# Shaping a minibinder against a bacterial DUF695 protein

The most distinctive residue of this site is the target's N-terminal methionine, which lies against two helices of the binder at once. The target is a bacterial DUF695 domain-containing protein, and its partner is a 72-residue minibinder. All the structures here are predictions, and every change in binding is computed from them rather than measured.

Target sequence: MSYDLMAFEISKAPKDKKEFMEWYDKQLEWEEEQDYDDISVSSEKLQAFYEEIIKTFPPMVGEGTPTGEELENNPELEDYLADYCIGCDVIYIAFSWSKENEAYNLMKELCEKYQVGFFDVSGDGEVFYWYQKEN

Starting binder: SREEAEKALFRLIEIAEKVNSPALADLVYQFKVYILLVYRKPVSKELKKKYIKYLAKFYREMREERERRERQ

Computed backbone of the complex, before any changes:
């Protein structure tokens, strides 16, 4: 199975845990009128987050994907590939379990840096909203 | 063909949902990775939605089971 984590646009998500889980369940219906493979539909913060995380965890398909030759020459790259499902307000990411610790640590670091939410899908279900510099 | 591989994976996910087995969840993931790397294209929207919904439900059930045990 994949190791799943999710980044989300904080301004779109409920702060209450029960309401957050209901909102999350609606996101998983994947009802947007797009193919969930185009980062340009996401918020500016999610786009910035995505552009940085793919430098360490390249997408399995599309722009930024290692070539067949690169994978052949360095098979370890396959363990860093991640499958990105890109919505307007969420990015749901499927990682290899072999990179669980690296994925978690980088997700947590980058989600805080870019001020996007972090939901620990495969773990205890913890949700991180971070503080936002609004005041 | 790619179409046949995607149909096979979709059927595998349907089975995996009913059995709820970590071994089947791993097989589903490995088959999806194989399809993506061999064909170098995104899978269909339908299959993408099916996979993610399956995995998210799997992890939700694991969290709920953990919570039940902690209440006991």

At the start, the binder's second helix runs from target Met1 toward Met60, Val61 and Asp83. After a short loop, its third helix crosses target Tyr36, Trp30 and Tyr92 and ends up beside the target's Val121 to Asp124 stretch. Each design is built on the best design so far.

## 1. L36W and A56L

With L36W and A56L, predicted affinity is lower than at the start. Binder Leu36, in the second helix, rests against target Met60 and Val61, while Ala56, in the third, meets target Leu28. Larger side chains may crowd these spots, but the complex cannot be modelled reliably, so that remains a guess.

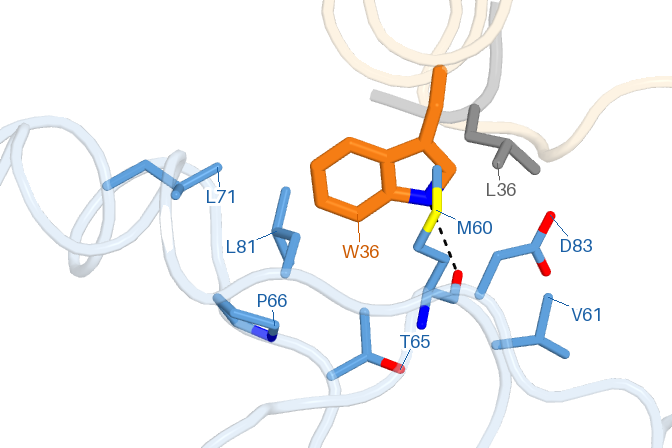
L36W near target Met60, Val61 and Leu81, with the old side chain gray, the new one orange and target residues blue. Here and below, any dashes link polar atoms that lie close in one sampled model; the discussion ignores those that don't recur across predictions.

## 2. A25E, Y29I, Y59R and R60L

Together, A25E, Y29I, Y59R and R60L are predicted to weaken binding greatly. The binder's original Ala25, Tyr29 and Tyr59 all touch target Met1, and Arg60 pairs with target Asp25. Tyr59 also hydrogen-bonds to the target's Trp97, Ser122 and Ser2 backbone. No dependable structure emerges, though disturbing so much around the target's N-terminus is a plausible cause.

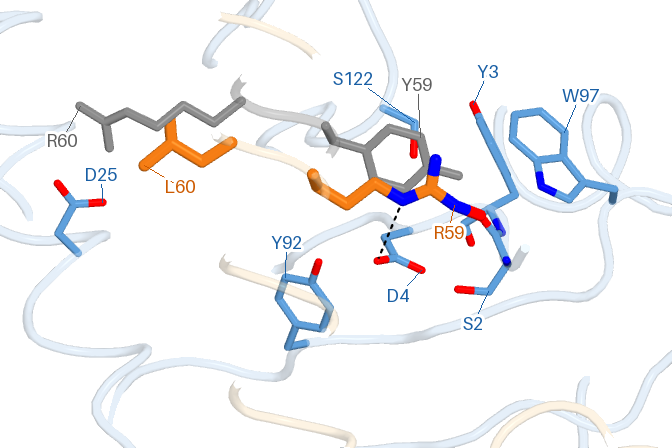
Y59R and R60L with target Ser2, Asp4, Asp25 and Trp97.

## 3. L36R, R40H, A56R and R66Q

The design carrying L36R, R40H, A56R and R66Q is far inferior by the score. It puts charges where binder Leu36 and Ala56 meet hydrophobic surface. It also replaces Arg40, which bonds to the backbone of target Pro66, and Arg66, which pairs with target Asp124. Any of these could matter, and the binder's placement is too uncertain to tell.

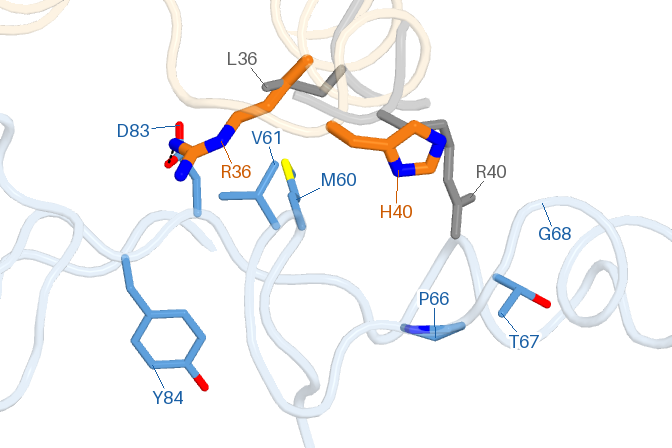
L36R and R40H with target Met60, Val61 and Pro66.

## 4. K45I and Y51W

Predicted affinity falls with K45I and Y51W, both in the third helix. Binder Lys45 donates hydrogen bonds to the backbone of target Glu32 and Gln34 and lies along Tyr36. Isoleucine has no side-chain donor and simply leans on target Asp35. Tryptophan at 51 gives up the tyrosine's bond to target Ser2. These losses probably outweigh a new bond from binder Lys49 to the target's Trp30 backbone.

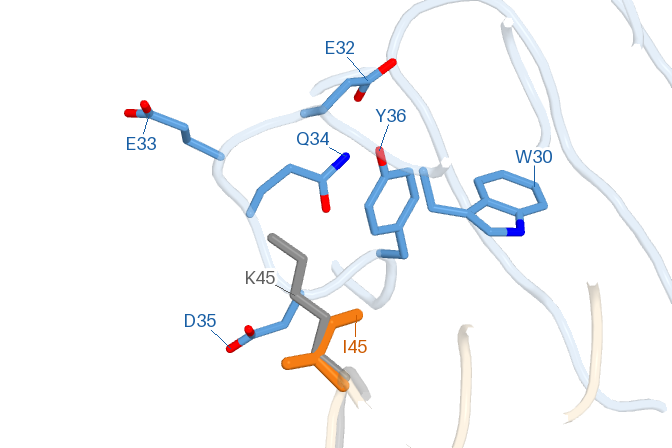
K45I beside target Glu32, Gln34, Asp35 and Tyr36.

## 5. I52V and L55M

Predicted affinity rises sharply with I52V and L55M, and this becomes the best design so far. In the middle of the third helix, valine keeps the isoleucine's contacts with target Trp30 and Tyr92 but lets go of Cys85. Binder Leu55 only grazes the target, whereas methionine settles against target Met1. Its flexible, unbranched chain may fit the space better, although the two substitutions cannot be credited separately.

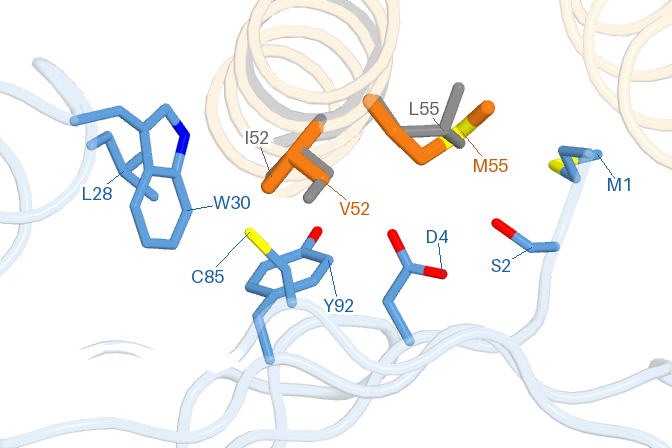
I52V and L55M among target Met1, Trp30, Cys85 and Tyr92.

## 6. L36S, P42M, A56F and Y59R

Adding L36S, P42M, A56F and Y59R is expected to hurt badly. Arginine at 59 forms a salt bridge with target Asp4 but loses the tyrosine's contacts with target Met1, Trp97 and Val121. Serine at 36 no longer reaches target Val61, and phenylalanine at 56 finds no lasting partner. The new charge pair, and a contact from binder Met42 to target Asp37, seem poor compensation.

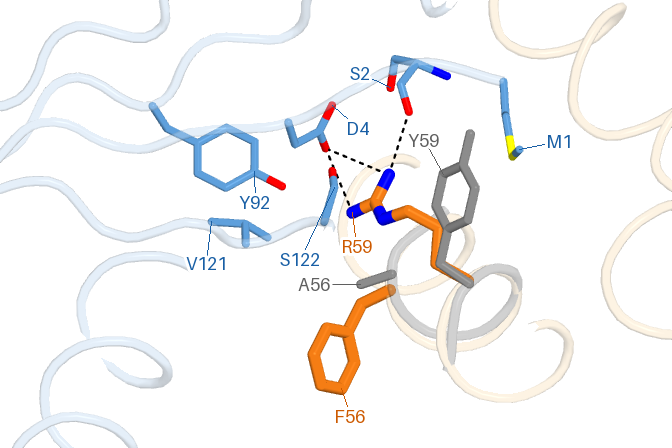
Y59R and A56F near target Asp4, Tyr92 and Ser122, with the old binder laid onto the new pose.

## 7. R40E, K45T, K48F and Y59S

R40E, K45T, K48F and Y59S give a much lower predicted affinity. Serine is probably too small for the space binder Tyr59 fills, and it merely brushes the surrounding residues. The bonds from binder Arg40 and Lys45 to the target backbone also go, though threonine finds target Asp35. Phenylalanine at 48 nestles against target Trp30, Tyr36 and Cys85, but any benefit is hidden.

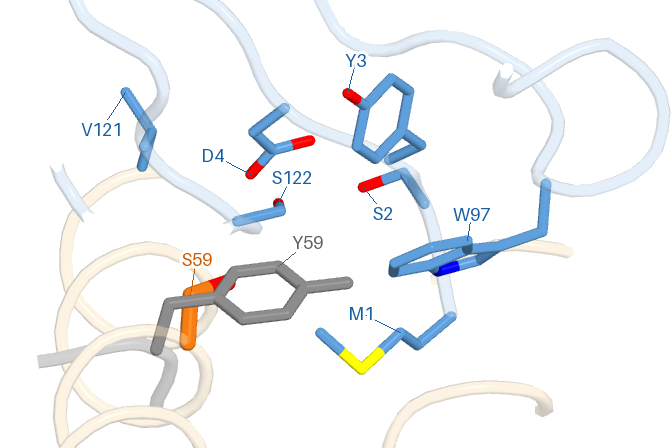
Y59S facing target Met1, Asp4, Trp97 and Ser122.

## 8. K32R and R63Y

The pair K32R and R63Y is predicted to weaken binding substantially. Arginine at 32 preserves the salt bridge to target Asp83, without the lysine's close packing. Binder Arg63 bonds to the backbone of target Val121 and lies over Gly123 and Asp124, whereas tyrosine keeps only the Asp124 contact. Binder Arg66 loses its salt bridge too, suggesting that this acidic loop is better served by arginine at 63.

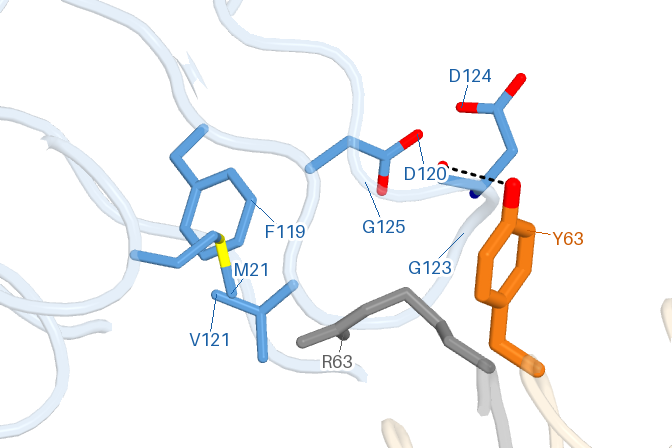
R63Y beside target Val121, Gly123 and Asp124.

## 9. D26N, K32M, K48R and M55I

With D26N, K32M, K48R and M55I, predicted affinity falls steeply. Binder Asn26 and Ile55 both maintain contact with target Met1. Methionine at 32 abandons target Asp83, but Arg48 takes up that salt bridge and bonds to the backbone of target Asp35, Tyr36 and Tyr84. Binder Ala25 loses a backbone bond to target Met1. These exchanges do not readily explain so large a drop.

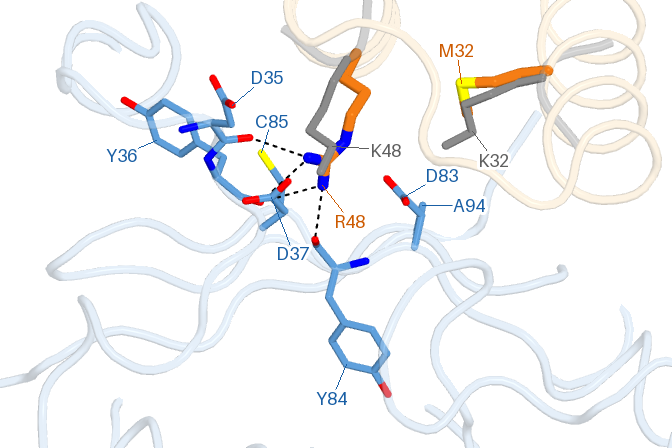
K48R and K32M around target Tyr36, Asp83 and Tyr84.

## 10. D26M, Y29H, R40A and P42F

Combining D26M, Y29H, R40A and P42F yields a design that is far inferior by the score. Histidine at 29 keeps the tyrosine's neighbors, but binder Met26 and Ala40 cannot replace the side-chain bonds to the backbone of target Met1 and Pro66. In the loop, phenylalanine hardly reaches target Val61, where proline sits closely. The binder may be loosening at both ends of its second helix.

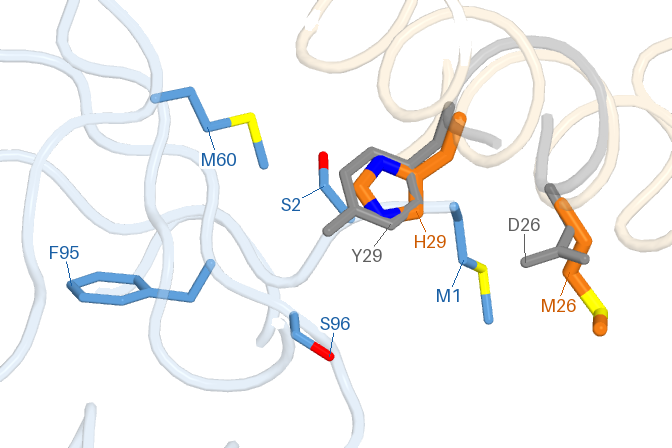
Y29H and D26M near target Met1, Ser2 and Met60.

## 11. K32M, V38E, Y59F and R60Q

K32M, V38E, Y59F and R60Q give a higher predicted affinity, and all four are carried forward. Phenylalanine at 59 keeps a ring against target Met1, Asp4, Val121 and Ser122 without the hydroxyl's hydrogen bonds. The salt bridges from binder positions 32 and 60 disappear, and Glu38 has no stable target contact. Binder Asp26, Leu37 and Lys48 gain packing against target Met1, Leu81 and Tyr36, respectively, but the contacts offer no clear reason for the gain.

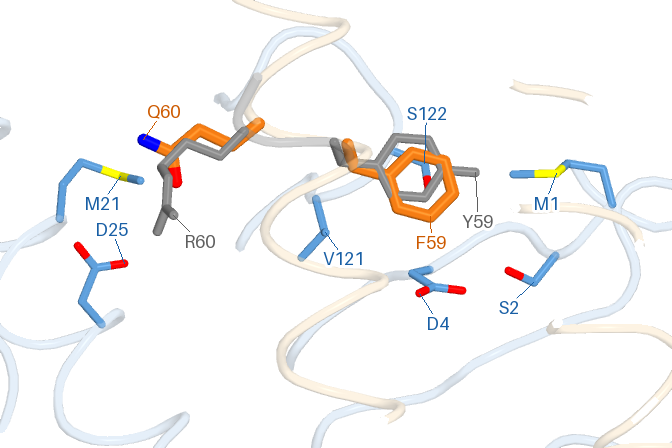
Y59F and R60Q with target Met1, Asp4, Asp25 and Val121.

## 12. L36F, K45L, F58L and F59A

L36F, K45L, F58L and F59A are expected to hurt considerably. Alanine at 59 retains only target Val121 from the ring's partners, and leucine at 45 cannot make the lysine's hydrogen bonds. Those seem the likeliest causes, since binder Leu58 still touches target Met1, and Phe36 finds company in target Met60, Thr65 and Leu81.

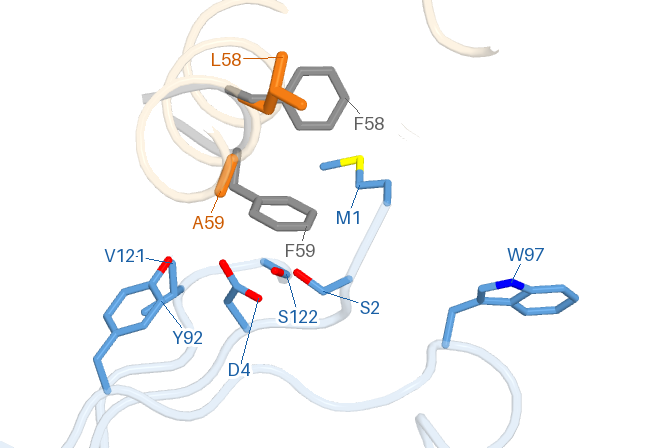
F59A and F58L near target Met1, Asp4 and Val121.

## 13. Q30L and R40I

Predicted affinity is much lower with Q30L and R40I. Binder Gln30 has only a glancing contact with target Met1, and leucine makes no consistent one. Isoleucine at 40 loses the arginine's bond to the backbone of target Pro66, and binder Phe59 slips off target Met1. Losing a positive charge near this acidic target may contribute, but the visible changes are modest for such a result.

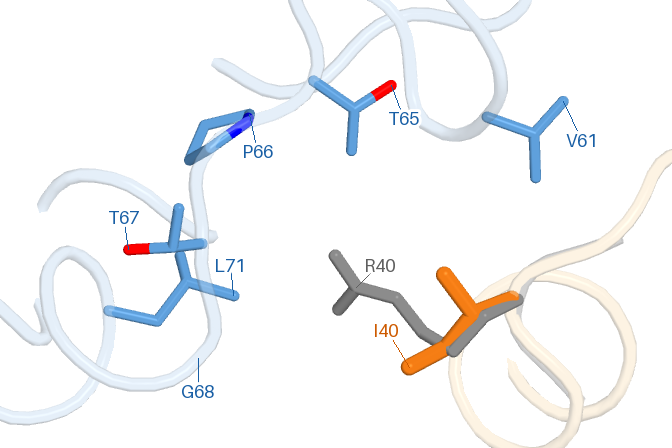
R40I beside target Val61, Thr65 and Pro66.

## 14. A25F, K48Q, V52I and K57N

A25F, K48Q, V52I and K57N leave predicted affinity essentially unchanged, so they are not kept. Glutamine at 48 stays against target Tyr36 and Cys85 and trades the salt bridge with Asp83 for a hydrogen bond. Binder Ile52 has the same partners as valine, and position 57 is peripheral. Binder Phe25 adds contact with target Ser2 while Phe58 and Phe59 lose target Met1, so gains and losses may cancel.

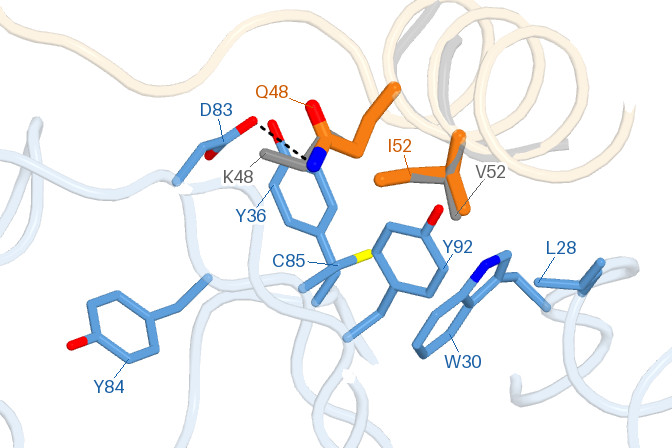
K48Q and V52I among target Tyr36, Asp83, Cys85 and Tyr92.

## 15. P42S, K45A, F59L and Q60G

The design with P42S, K45A, F59L and Q60G is inferior by the score. Leucine at 59 holds on to target Met1, Asp4 and Val121 but not Ser122. Alanine at 45 forfeits the lysine's bonds to the target backbone, and serine at 42 loosens the contact with target Val61. Glycine at 60 could also destabilize the third helix.

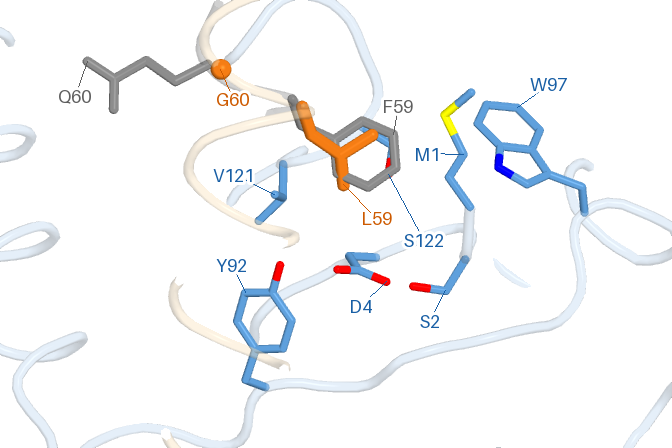
F59L and Q60G near target Met1, Asp4, Val121 and Ser122.

## 16. Q30K, V43A, K49R and Q60Y

Q30K, V43A, K49R and Q60Y are predicted to weaken binding. Arginine at 49 keeps the lysine's contact with target Trp30 and adds a bond to the target's Glu29 backbone, while binder Lys30 and Tyr60 find no regular partner. The cost may lie around the binder's loop, where position 43 loses its backbone bond to target Tyr36 and nearby Lys48 loses its salt bridge to target Asp83.

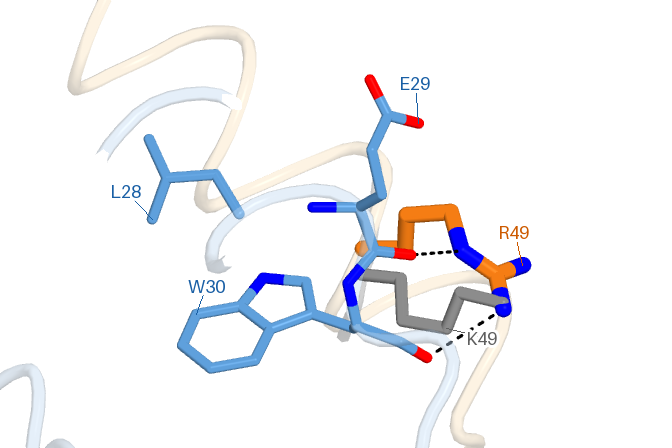
K49R beside target Leu28, Glu29 and Trp30.

## 17. L36V, L37R, F59Y and Q60R

With L36V, L37R, F59Y and Q60R, predicted affinity falls a long way. Binder Tyr59 regains hydrogen bonds to target Ser2 and Trp97, Arg60 pairs again with target Asp25, and Val36 keeps the leucine's partners. Against that, arginine at 37 loses the contact with target Glu78, binder Arg40 releases target Pro66, and Lys48 moves off target Tyr36. With so much restored, the contacts do not account for the size of the loss.

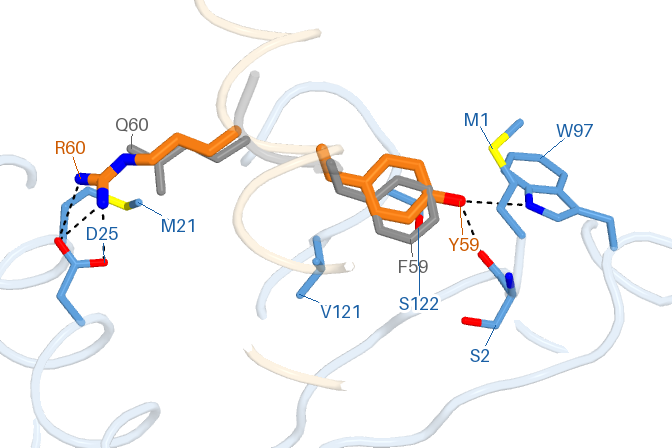
F59Y and Q60R with target Ser2, Asp25, Trp97 and Ser122.

## 18. M32K, L37R, K48M and F59Y

M32K, L37R, K48M and F59Y are predicted to strengthen binding, making this the best design so far. Binder Lys32 takes over the salt bridge with target Asp83 from position 48, where methionine now lies against target Trp30, Tyr36 and Cys85. Binder Arg37 pairs with target Glu78 while still touching Leu81, and Tyr59 bonds to target Ser2, Trp97 and Ser122.

Design 17 also contains L37R and F59Y, so their value evidently depends on context. Placing the charge at 32 and a hydrophobic chain at 48 may suit each patch better, though neither substitution is tested alone.

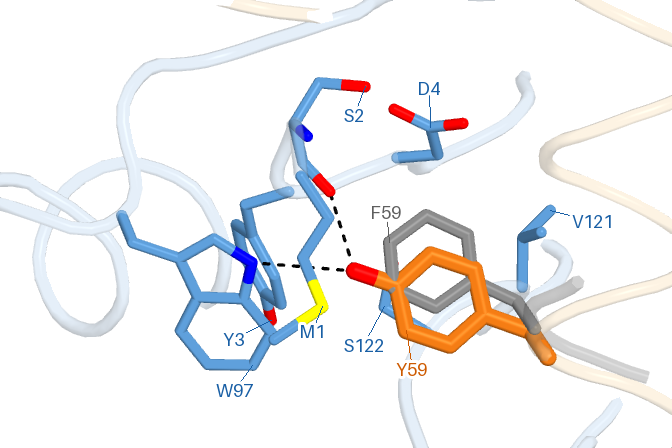
F59Y among target Ser2, Asp4, Trp97 and Ser122.

## 19. K45A and Y59F

K45A and Y59F are expected to hurt greatly, and neither is kept. Binder Lys45 here bonds to the backbone of target Trp30, Glu32 and Gln34, whereas alanine only skims Asp35. Neighboring bonds from binder Val43 and Lys49 vanish as well. Phenylalanine at 59 loses the hydroxyl's bonds, but it is tolerated in design 11, which points tentatively to K45A as the larger cost.

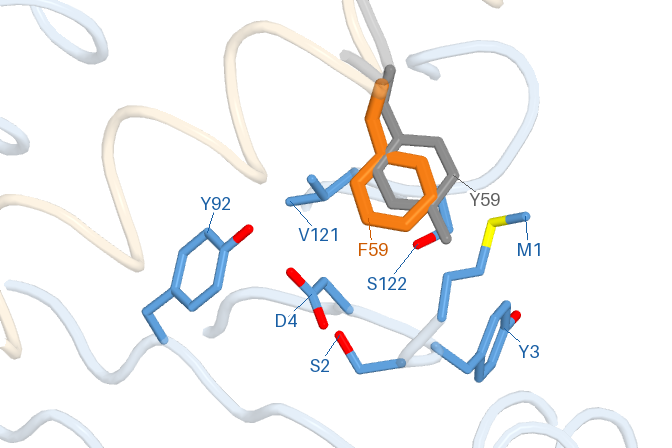
Y59F near target Met1, Asp4, Val121 and Ser122.

## The resulting binder

Design 18 is the best overall, with a far higher predicted affinity than the start and a confidently modelled interface. It carries L37R, V38E, K48M, I52V, L55M and R60Q, while positions 32 and 59 have returned to their original lysine and tyrosine.

Final binder: SREEAEKALFRLIEIAEKVNSPALADLVYQFKVYILREYRKPVSKELMKKYVKYMAKFYQEMREERERRERQ

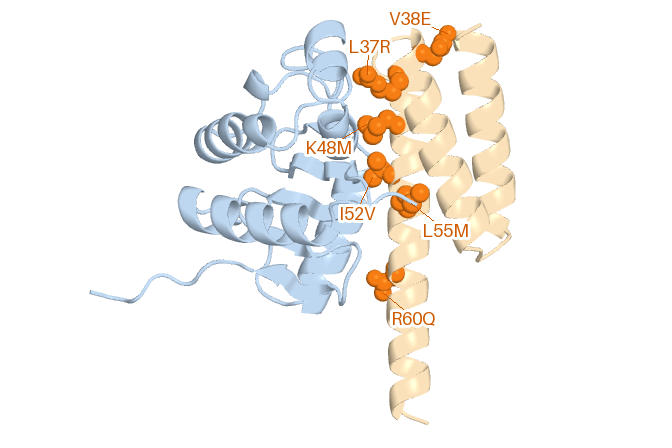
The whole final complex, with the target pale blue, the binder pale orange and side chains that differ from the start as orange spheres.

## What this target wants from a binder

Because the substitutions always come in groups, preferences at single positions are inferences. The predictions favor an aromatic ring at binder position 59, against target Asp4, Val121 and Ser122. Phenylalanine can serve, and tyrosine adds hydrogen bonds. They also favor surrounding target Met1 with binder Ala25, Tyr29, Met55 and Phe58, while Asp26 bonds to its backbone. Elsewhere, the favored hydrophobic contacts are leucine at 36 on target Met60 and Val61, proline at 42 on Val61, methionine at 48 on Trp30 and Tyr36, and valine at 52 on Tyr92.

Around this packing, the predictions favor long, positively charged side chains. Binder Lys45 grips the backbone of the target's Trp30 to Gln34 loop, and Arg63 holds the backbone of target Val121. Binder Lys32, Arg37, Lys53 and Arg66 pair with target Asp83, Glu78, Glu29 and Asp124, respectively. Not every salt bridge is needed, since the final binder does without the one at position 60.

The changes to avoid are non-aromatic residues at 59 and replacements of binder Leu36, Pro42 or Lys45, all of which appear only in designs with lower predicted affinity. The same holds for replacing Arg40, although its bond to target Pro66 is absent from the final model and its role remains uncertain.